# Designing a nanobody against an Fc gamma receptor IB domain

A proline, the first of two in a row, marks a loop on the Ig-like C2-type domain of the human putative high affinity immunoglobulin gamma Fc receptor IB. That loop and the neighboring strands formed the site for a nanobody binder. The structures and outcomes described here were all predicted by computation, and none was checked at the bench.

Target sequence: AVITLQPPWVSVFQEETVTLHCEVLHLPGSSSTQWFLNGTATQTSTPSYRITSASVNDSGEYRCQRGLSGRSDPIQLEIH

Starting nanobody: QVQLQESGGGLVMTGGSLRLSCAVSGRTDSVYYMAWFRQAPGKEREFVSGMYLRSGNTYSADSVKDRFTISRDKTKNTVYLQMNSLKPEDTAVYYCAAMGEIYIGGYYKEEFYDYWGQGTQVTVSS

Predicted starting complex, target first:
């Protein structure tokens, strides 16, 4: 799975809503998504990772993984 | 509420150039990503080129990336698509679109765009 990272940094303000979408080439759907924040698996399993009111605790390195694919390249999310 | 208005379309010969403009008005501070899509007759609308406004990073479909350049004028709230080396297969209605929320990783998917212009026709003749 690949988050289409452009740019590798995303800066947002506190209380904004941010959605990360896990882009997957050629995956026949059915696999759940796993999201990682700073290397630690989160409980989110949907293709989109939604942060509905960003706080500084949401800052960090995000990756996703779906099916048999490897983990995505990271995106750095910075909450100000 | 964000409003988008395209301009600059027209008829051009193969090999020619056009610059499309998209004027953005309304709550422009809530726009995070802007893109151009196009729809040729009988085809689905497809992503052409887009830009994350806070970083300035741009992305283009492989079919146009060596010929089309997206840019913007921050002082005028206007986004441009410079189209060079035009081919008959570039003939389409071109739409400006904008994301009203911060979506990362889905820039080519039209369902993530909340605001759309009316479209401007580009016709490339042989």

Residues are numbered sequentially along each chain, without an antibody numbering scheme. Every substitution was made in the nanobody, and each candidate was built from and compared with the running best, initially the starting design.

## I to E at position 102, Y to L at position 103

This candidate was predicted to bind far less avidly than the running best. In CDR3, I102 had packed against target V12, E16 and V18 and made a backbone hydrogen bond with T19, on which Y103 also rested. No reliable pose emerged. Glutamate may have been unwelcome beside valines and another acid, although the leucine could also have contributed.

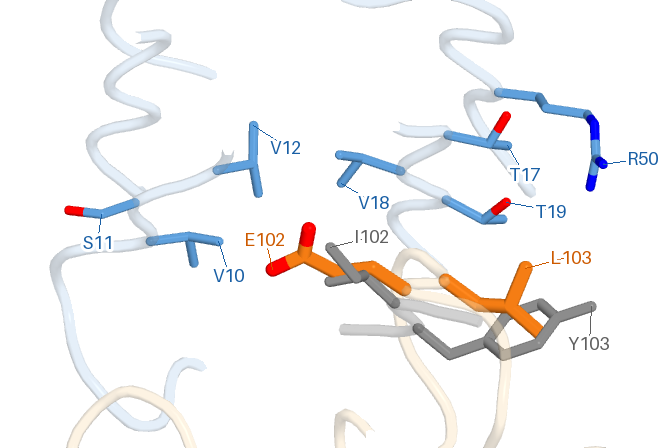
I to E at position 102 and Y to L at position 103, overlaid on the earlier pose near target V12, V18 and T19, with old side chains gray, new ones orange and target residues blue. Here and below, any dashes link polar atoms that lie close in one sampled model; the discussion ignores those that don't recur across predictions.

## Y to R at position 59, I to V at position 102, Y to F at position 107

In a word, the prediction was worse, and greatly so. Binder Y59, in CDR2, had packed on target Q6 and hydrogen-bonded to its backbone, while Y107, in CDR3, only grazed T4 and Q6. Valine shortened the side chain facing target V18, but without a dependable complex the three effects could not be separated.

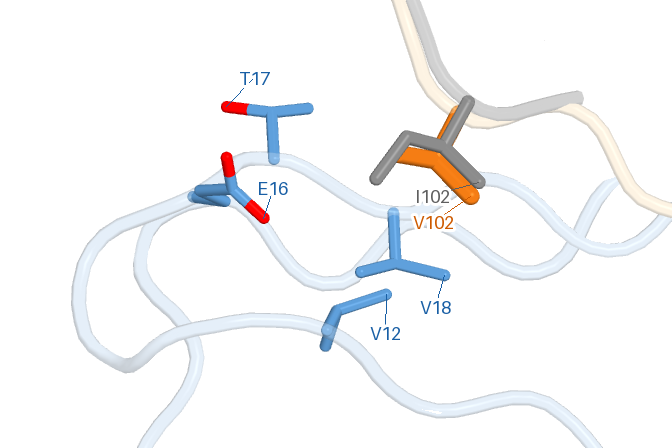
I to V at position 102, near target V12, E16 and V18.

## Y to V at position 103, G to N at position 105

Upon these substitutions, the complex was predicted to form far less readily, and its geometry was uncertain. Binder Y103 had lain against target T19, while G105 brushed I3, T4, H21 and E23. Glycine permits tight approaches and unusual backbone angles, which asparagine may have hindered.

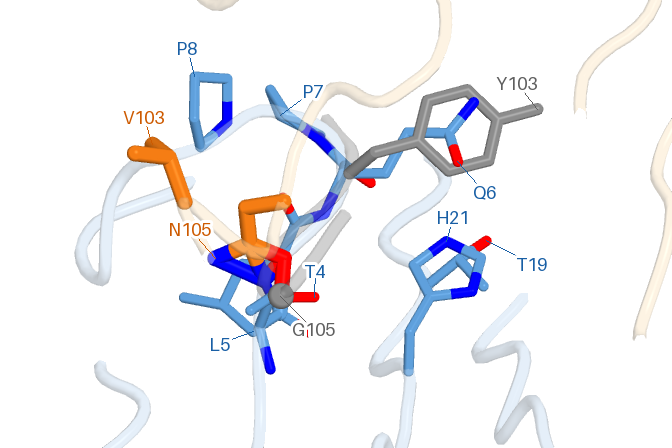
Y to V at position 103 and G to N at position 105, near target Q6, T19 and H21.

## Y to I at position 59, I to M at position 104, Y to F at position 107

The expected binding was far weaker than that of the running best. Binder I104 had packed against hydrophobic target V10, L20 and I75, with backbone hydrogen bonds to T19 and H21, much like a paired strand. The candidate found no convincing placement. Flexible methionine may have fitted less well than branched isoleucine, though Y59 and Y107 were lost too.

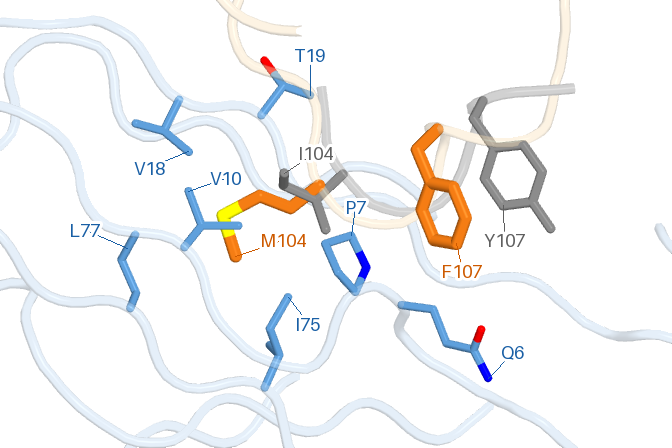
I to M at position 104 and Y to F at position 107, near target Q6, V10 and I75.

## I to V at position 102, G to Q at position 105

The computed verdict was much worse, with no trustworthy pose. Valine removed a carbon from the side chain touching target V12, E16 and V18, while glutamine added bulk where glycine had skirted H21 and E23. Either could have unsettled CDR3.

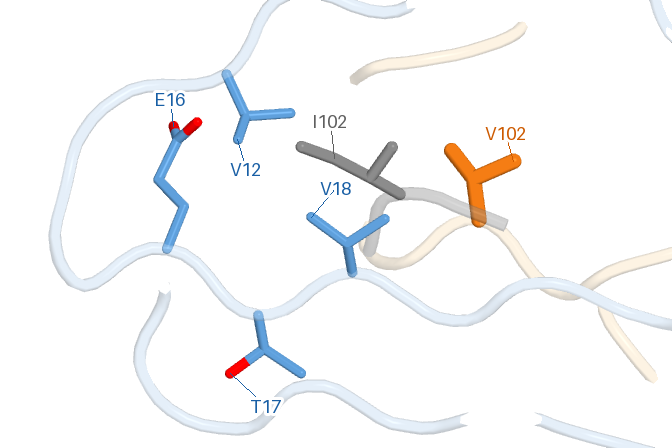
I to V at position 102, overlaid on the earlier pose near target V12, E16 and V18.

## S to P at position 55, Y to F at position 108

After these changes, the complex was expected to form much less readily and could not be placed reliably. Binder Y108 had packed on and hydrogen-bonded to target E23, and phenylalanine lacks its hydroxyl. S55 had no lasting target contact, but proline might have distorted CDR2.

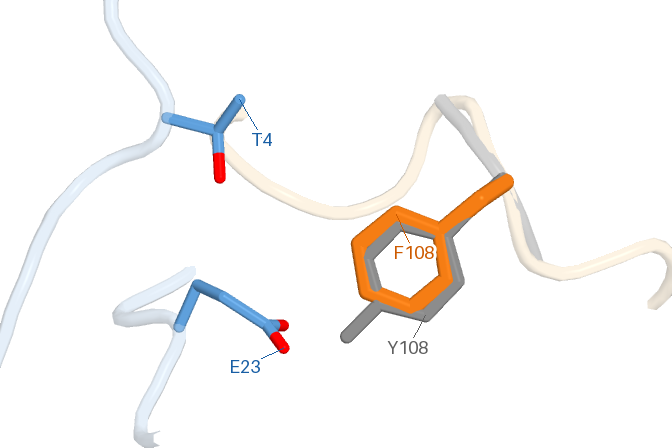
Y to F at position 108, overlaid on the earlier pose near target T4 and E23.

## Y to Q at position 52, S to Y at position 55, I to N at position 104

This candidate was predicted to bind far less avidly, and its pose was unresolved. Binder Y52 had packed on target P7, a typical pairing of an aromatic ring with proline. Glutamine removed that ring, asparagine put a polar amide where I104 had met hydrophobic residues, and tyrosine enlarged the noncontacting position 55. The first two seemed the likelier causes.

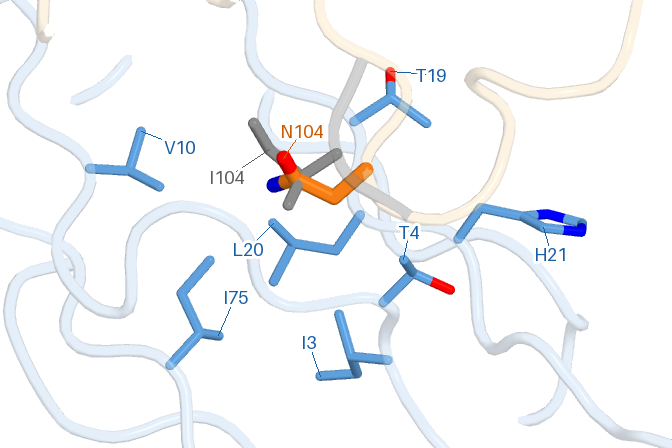
I to N at position 104, overlaid on the earlier pose near target V10, L20 and I75.

## R to G at position 54, I to T at position 104

Far worse summed up this prediction, which gave no credible arrangement. Binder R54, in CDR2, had formed a salt bridge with target E16, packed on F13 and hydrogen-bonded to the S11 backbone. Glycine offered no side chain for these roles, while threonine kept the branching of I104 but was smaller and more polar.

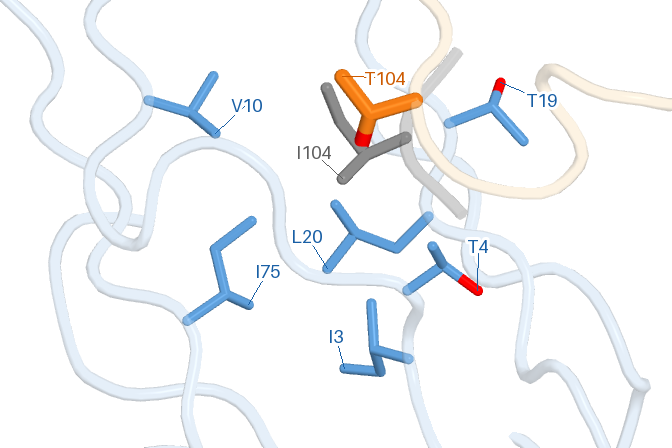
I to T at position 104, overlaid on the earlier pose near target V10, L20 and I75.

## T to L at position 58, Y to V at position 59

Upon these substitutions, the complex was predicted to form more readily. Binder V59 still packed on target Q6 but lost the tyrosine's hydrogen bond, which was apparently dispensable. Neither threonine nor leucine at position 58 made steady target contact, so the contacts did not explain the gain. Both substitutions entered the running best.

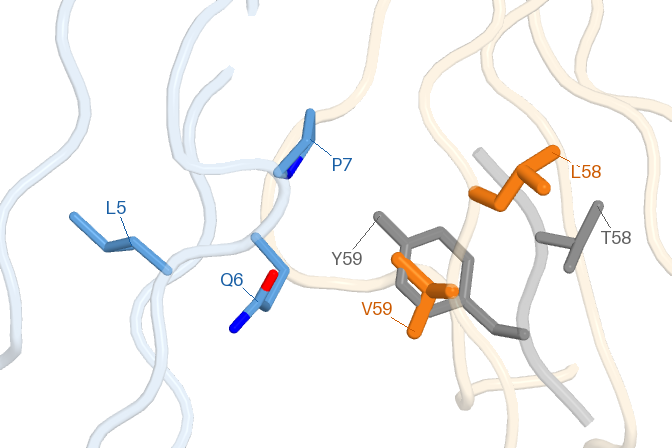
T to L at position 58 and Y to V at position 59, near target L5, Q6 and P7.

## N to W at position 57, I to H at position 102, Y to I at position 103

This candidate was expected to bind more avidly than the running best. In CDR2, N57 had packed only on target P7, whereas W57 covered Q6, P7 and P8. H102 kept the packing on target V18 and the backbone bond with T19 but gave up V12 and E16, and I103 only skimmed T19 and H21. Binder R54 gained a hydrogen bond to the target S11 backbone, while binder E101 lost its salt bridge with target R50.

The broad tryptophan ring against the prolines plausibly outweighed the losses, though it was never tested alone. All three substitutions were carried forward.

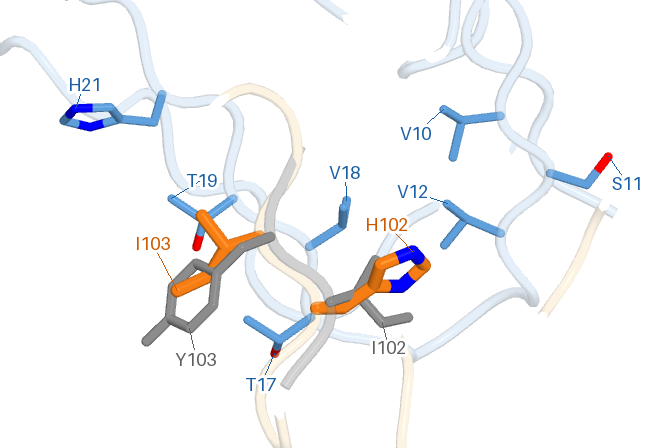
I to H at position 102 and Y to I at position 103, near target V18, T19 and H21.

## H to Y at position 102, I to V at position 103

In brief, the prediction was far worse. Binder Y102 kept the histidine's contacts and added target V10, while V103 packed on T19, which isoleucine had only skimmed. Binder Y52 gained packing on V10 and a hydrogen bond to the S11 backbone, and E101 reached target T17. The contacts did not account for the decline, a reminder that more touching need not mean a better design.

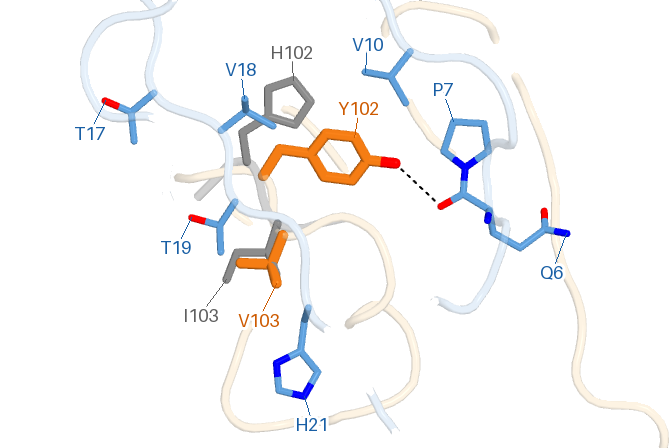
H to Y at position 102 and I to V at position 103, near target V10, V18 and T19.

## R to L at position 54, I to M at position 104, K to N at position 109

With these substitutions, the modelled complex formed far less readily and had no dependable pose. In the running best, K109 of CDR3 packed on and formed a salt bridge with target E23, and I104 also reached P7. Removing R54 and K109 left neither able to pair with its glutamate, so the methionine could not be singled out.

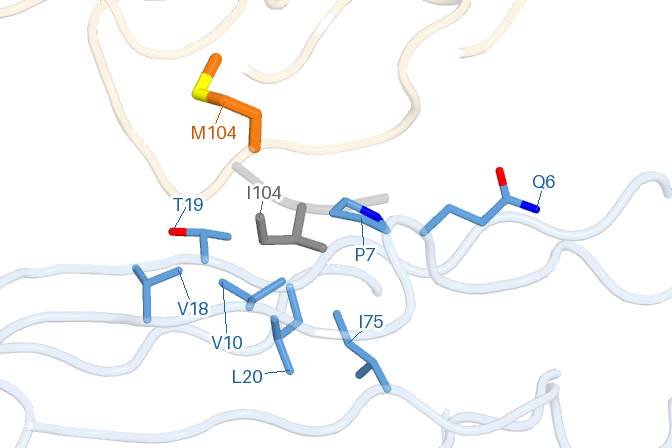
I to M at position 104, overlaid on the earlier pose near target P7, V10, L20 and I75.

## W to S at position 57, K to D at position 109, F to H at position 112

Binding was predicted to be much less avid, with the placement uncertain. Serine was too small to span target Q6, P7 and P8 as tryptophan had, and aspartate put a negative charge where lysine had paired with E23. Histidine also made position 112 of CDR3, which had packed on target H21, more polar. Any of these might have mattered.

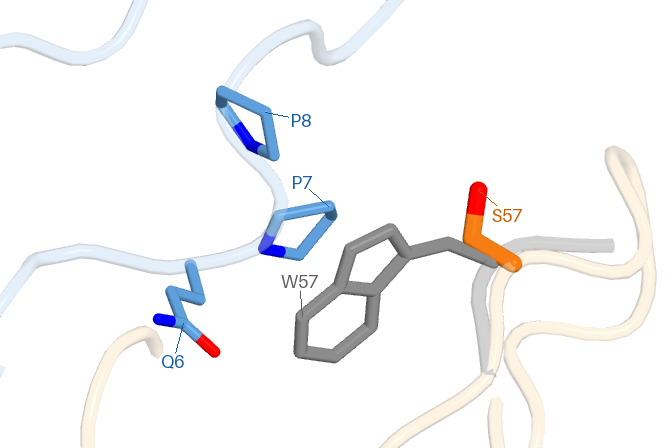
W to S at position 57, overlaid on the earlier pose near target Q6, P7 and P8.

## Y to N at position 52, R to Q at position 54, V to F at position 59

The computed outcome came down to much worse, and no reliable complex appeared. Asparagine removed the ring on target P7, and glutamine could hydrogen-bond but could not form a salt bridge with E16. Phenylalanine added bulk where binder V59 by then only grazed Q6. The two lost interactions offered a plausible explanation.

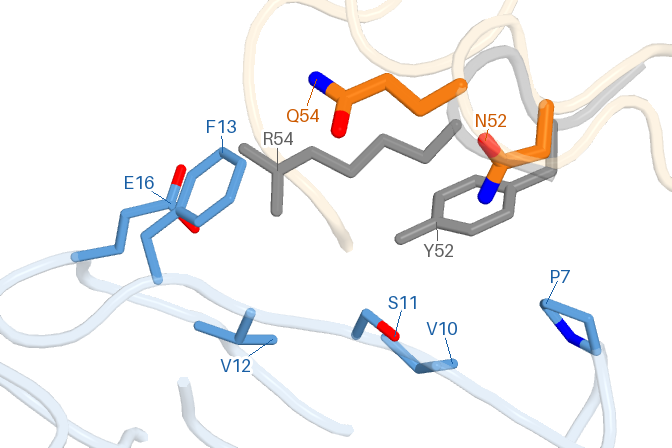
Y to N at position 52 and R to Q at position 54, overlaid on the earlier pose near target P7, F13 and E16.

## Y to L at position 52, W to Q at position 57

Following these substitutions, the complex was expected to form far less readily. Binder Y52 and W57 had both packed on target P7, with W57 extending to Q6 and P8. Without either ring, no convincing pose was found, suggesting that the proline loop favored flat aromatic partners.

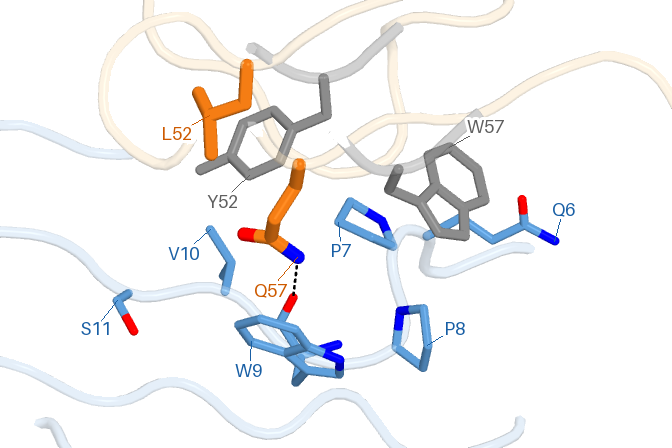
Y to L at position 52 and W to Q at position 57, near target Q6, P7 and P8.

## Y to L at position 33, I to N at position 104

This candidate was predicted to bind far less avidly than the running best, in no well-defined orientation. Binder Y33, in CDR1, had only brushed target Q6 and P7, whereas I104 packed on P7, V10, L20 and I75. A polar amide in that hydrophobic setting was the likelier problem, although Y33 may have supported the nanobody's loops.

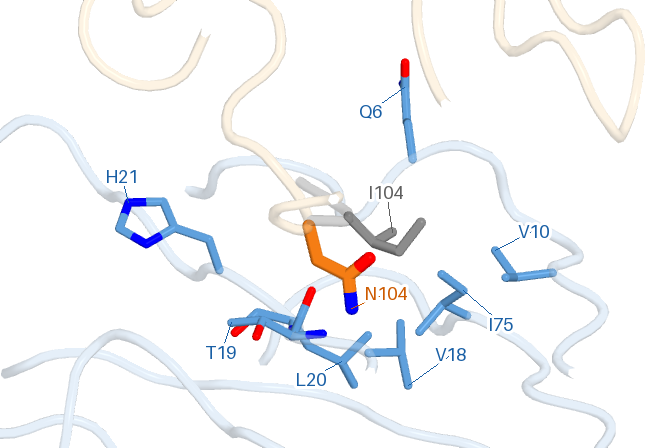
I to N at position 104, overlaid on the earlier pose near target V10, L20 and I75.

## The final design and the target's preferences

The best design carried W57, L58, V59, H102 and I103. It was predicted to be far better than the start, with moderate confidence in its interface.

Final nanobody: QVQLQESGGGLVMTGGSLRLSCAVSGRTDSVYYMAWFRQAPGKEREFVSGMYLRSGWLVSADSVKDRFTISRDKTKNTVYLQMNSLKPEDTAVYYCAAMGEHIIGGYYKEEFYDYWGQGTQVTVSS

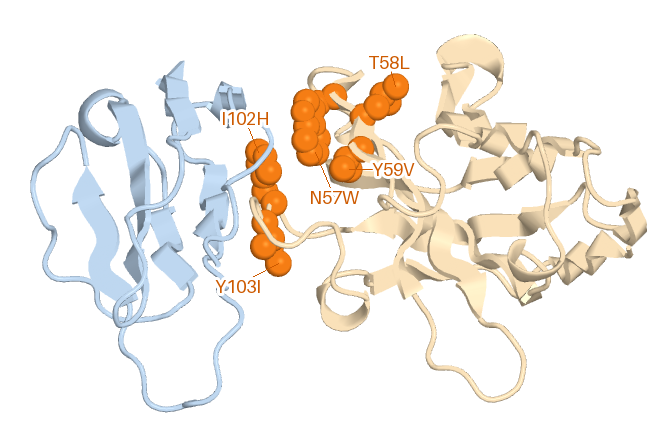
The whole final complex, with the target pale blue, the binder pale orange and side chains that differ from the start shown as orange spheres.

The predictions favored a CDR3 paired with the target's backbone, through H102 to T19, I104 to T19 and H21, and G105 to Q6. Isoleucine suited position 104, against target P7, V10, L20 and I75, and every candidate with methionine, asparagine or threonine there fared far worse. Binder H102 packed on target V18, and F112 on H21. In CDR2, the predictions favored aromatic Y52 and W57 against the proline loop. Positive side chains, R54 and K109, complemented target E16 and E23, with R54 also engaging S11 and F13.

They argued against removing those rings or charges, making position 104 polar or enlarging G105. Because substitutions always came in groups, each of these preferences remains an inference.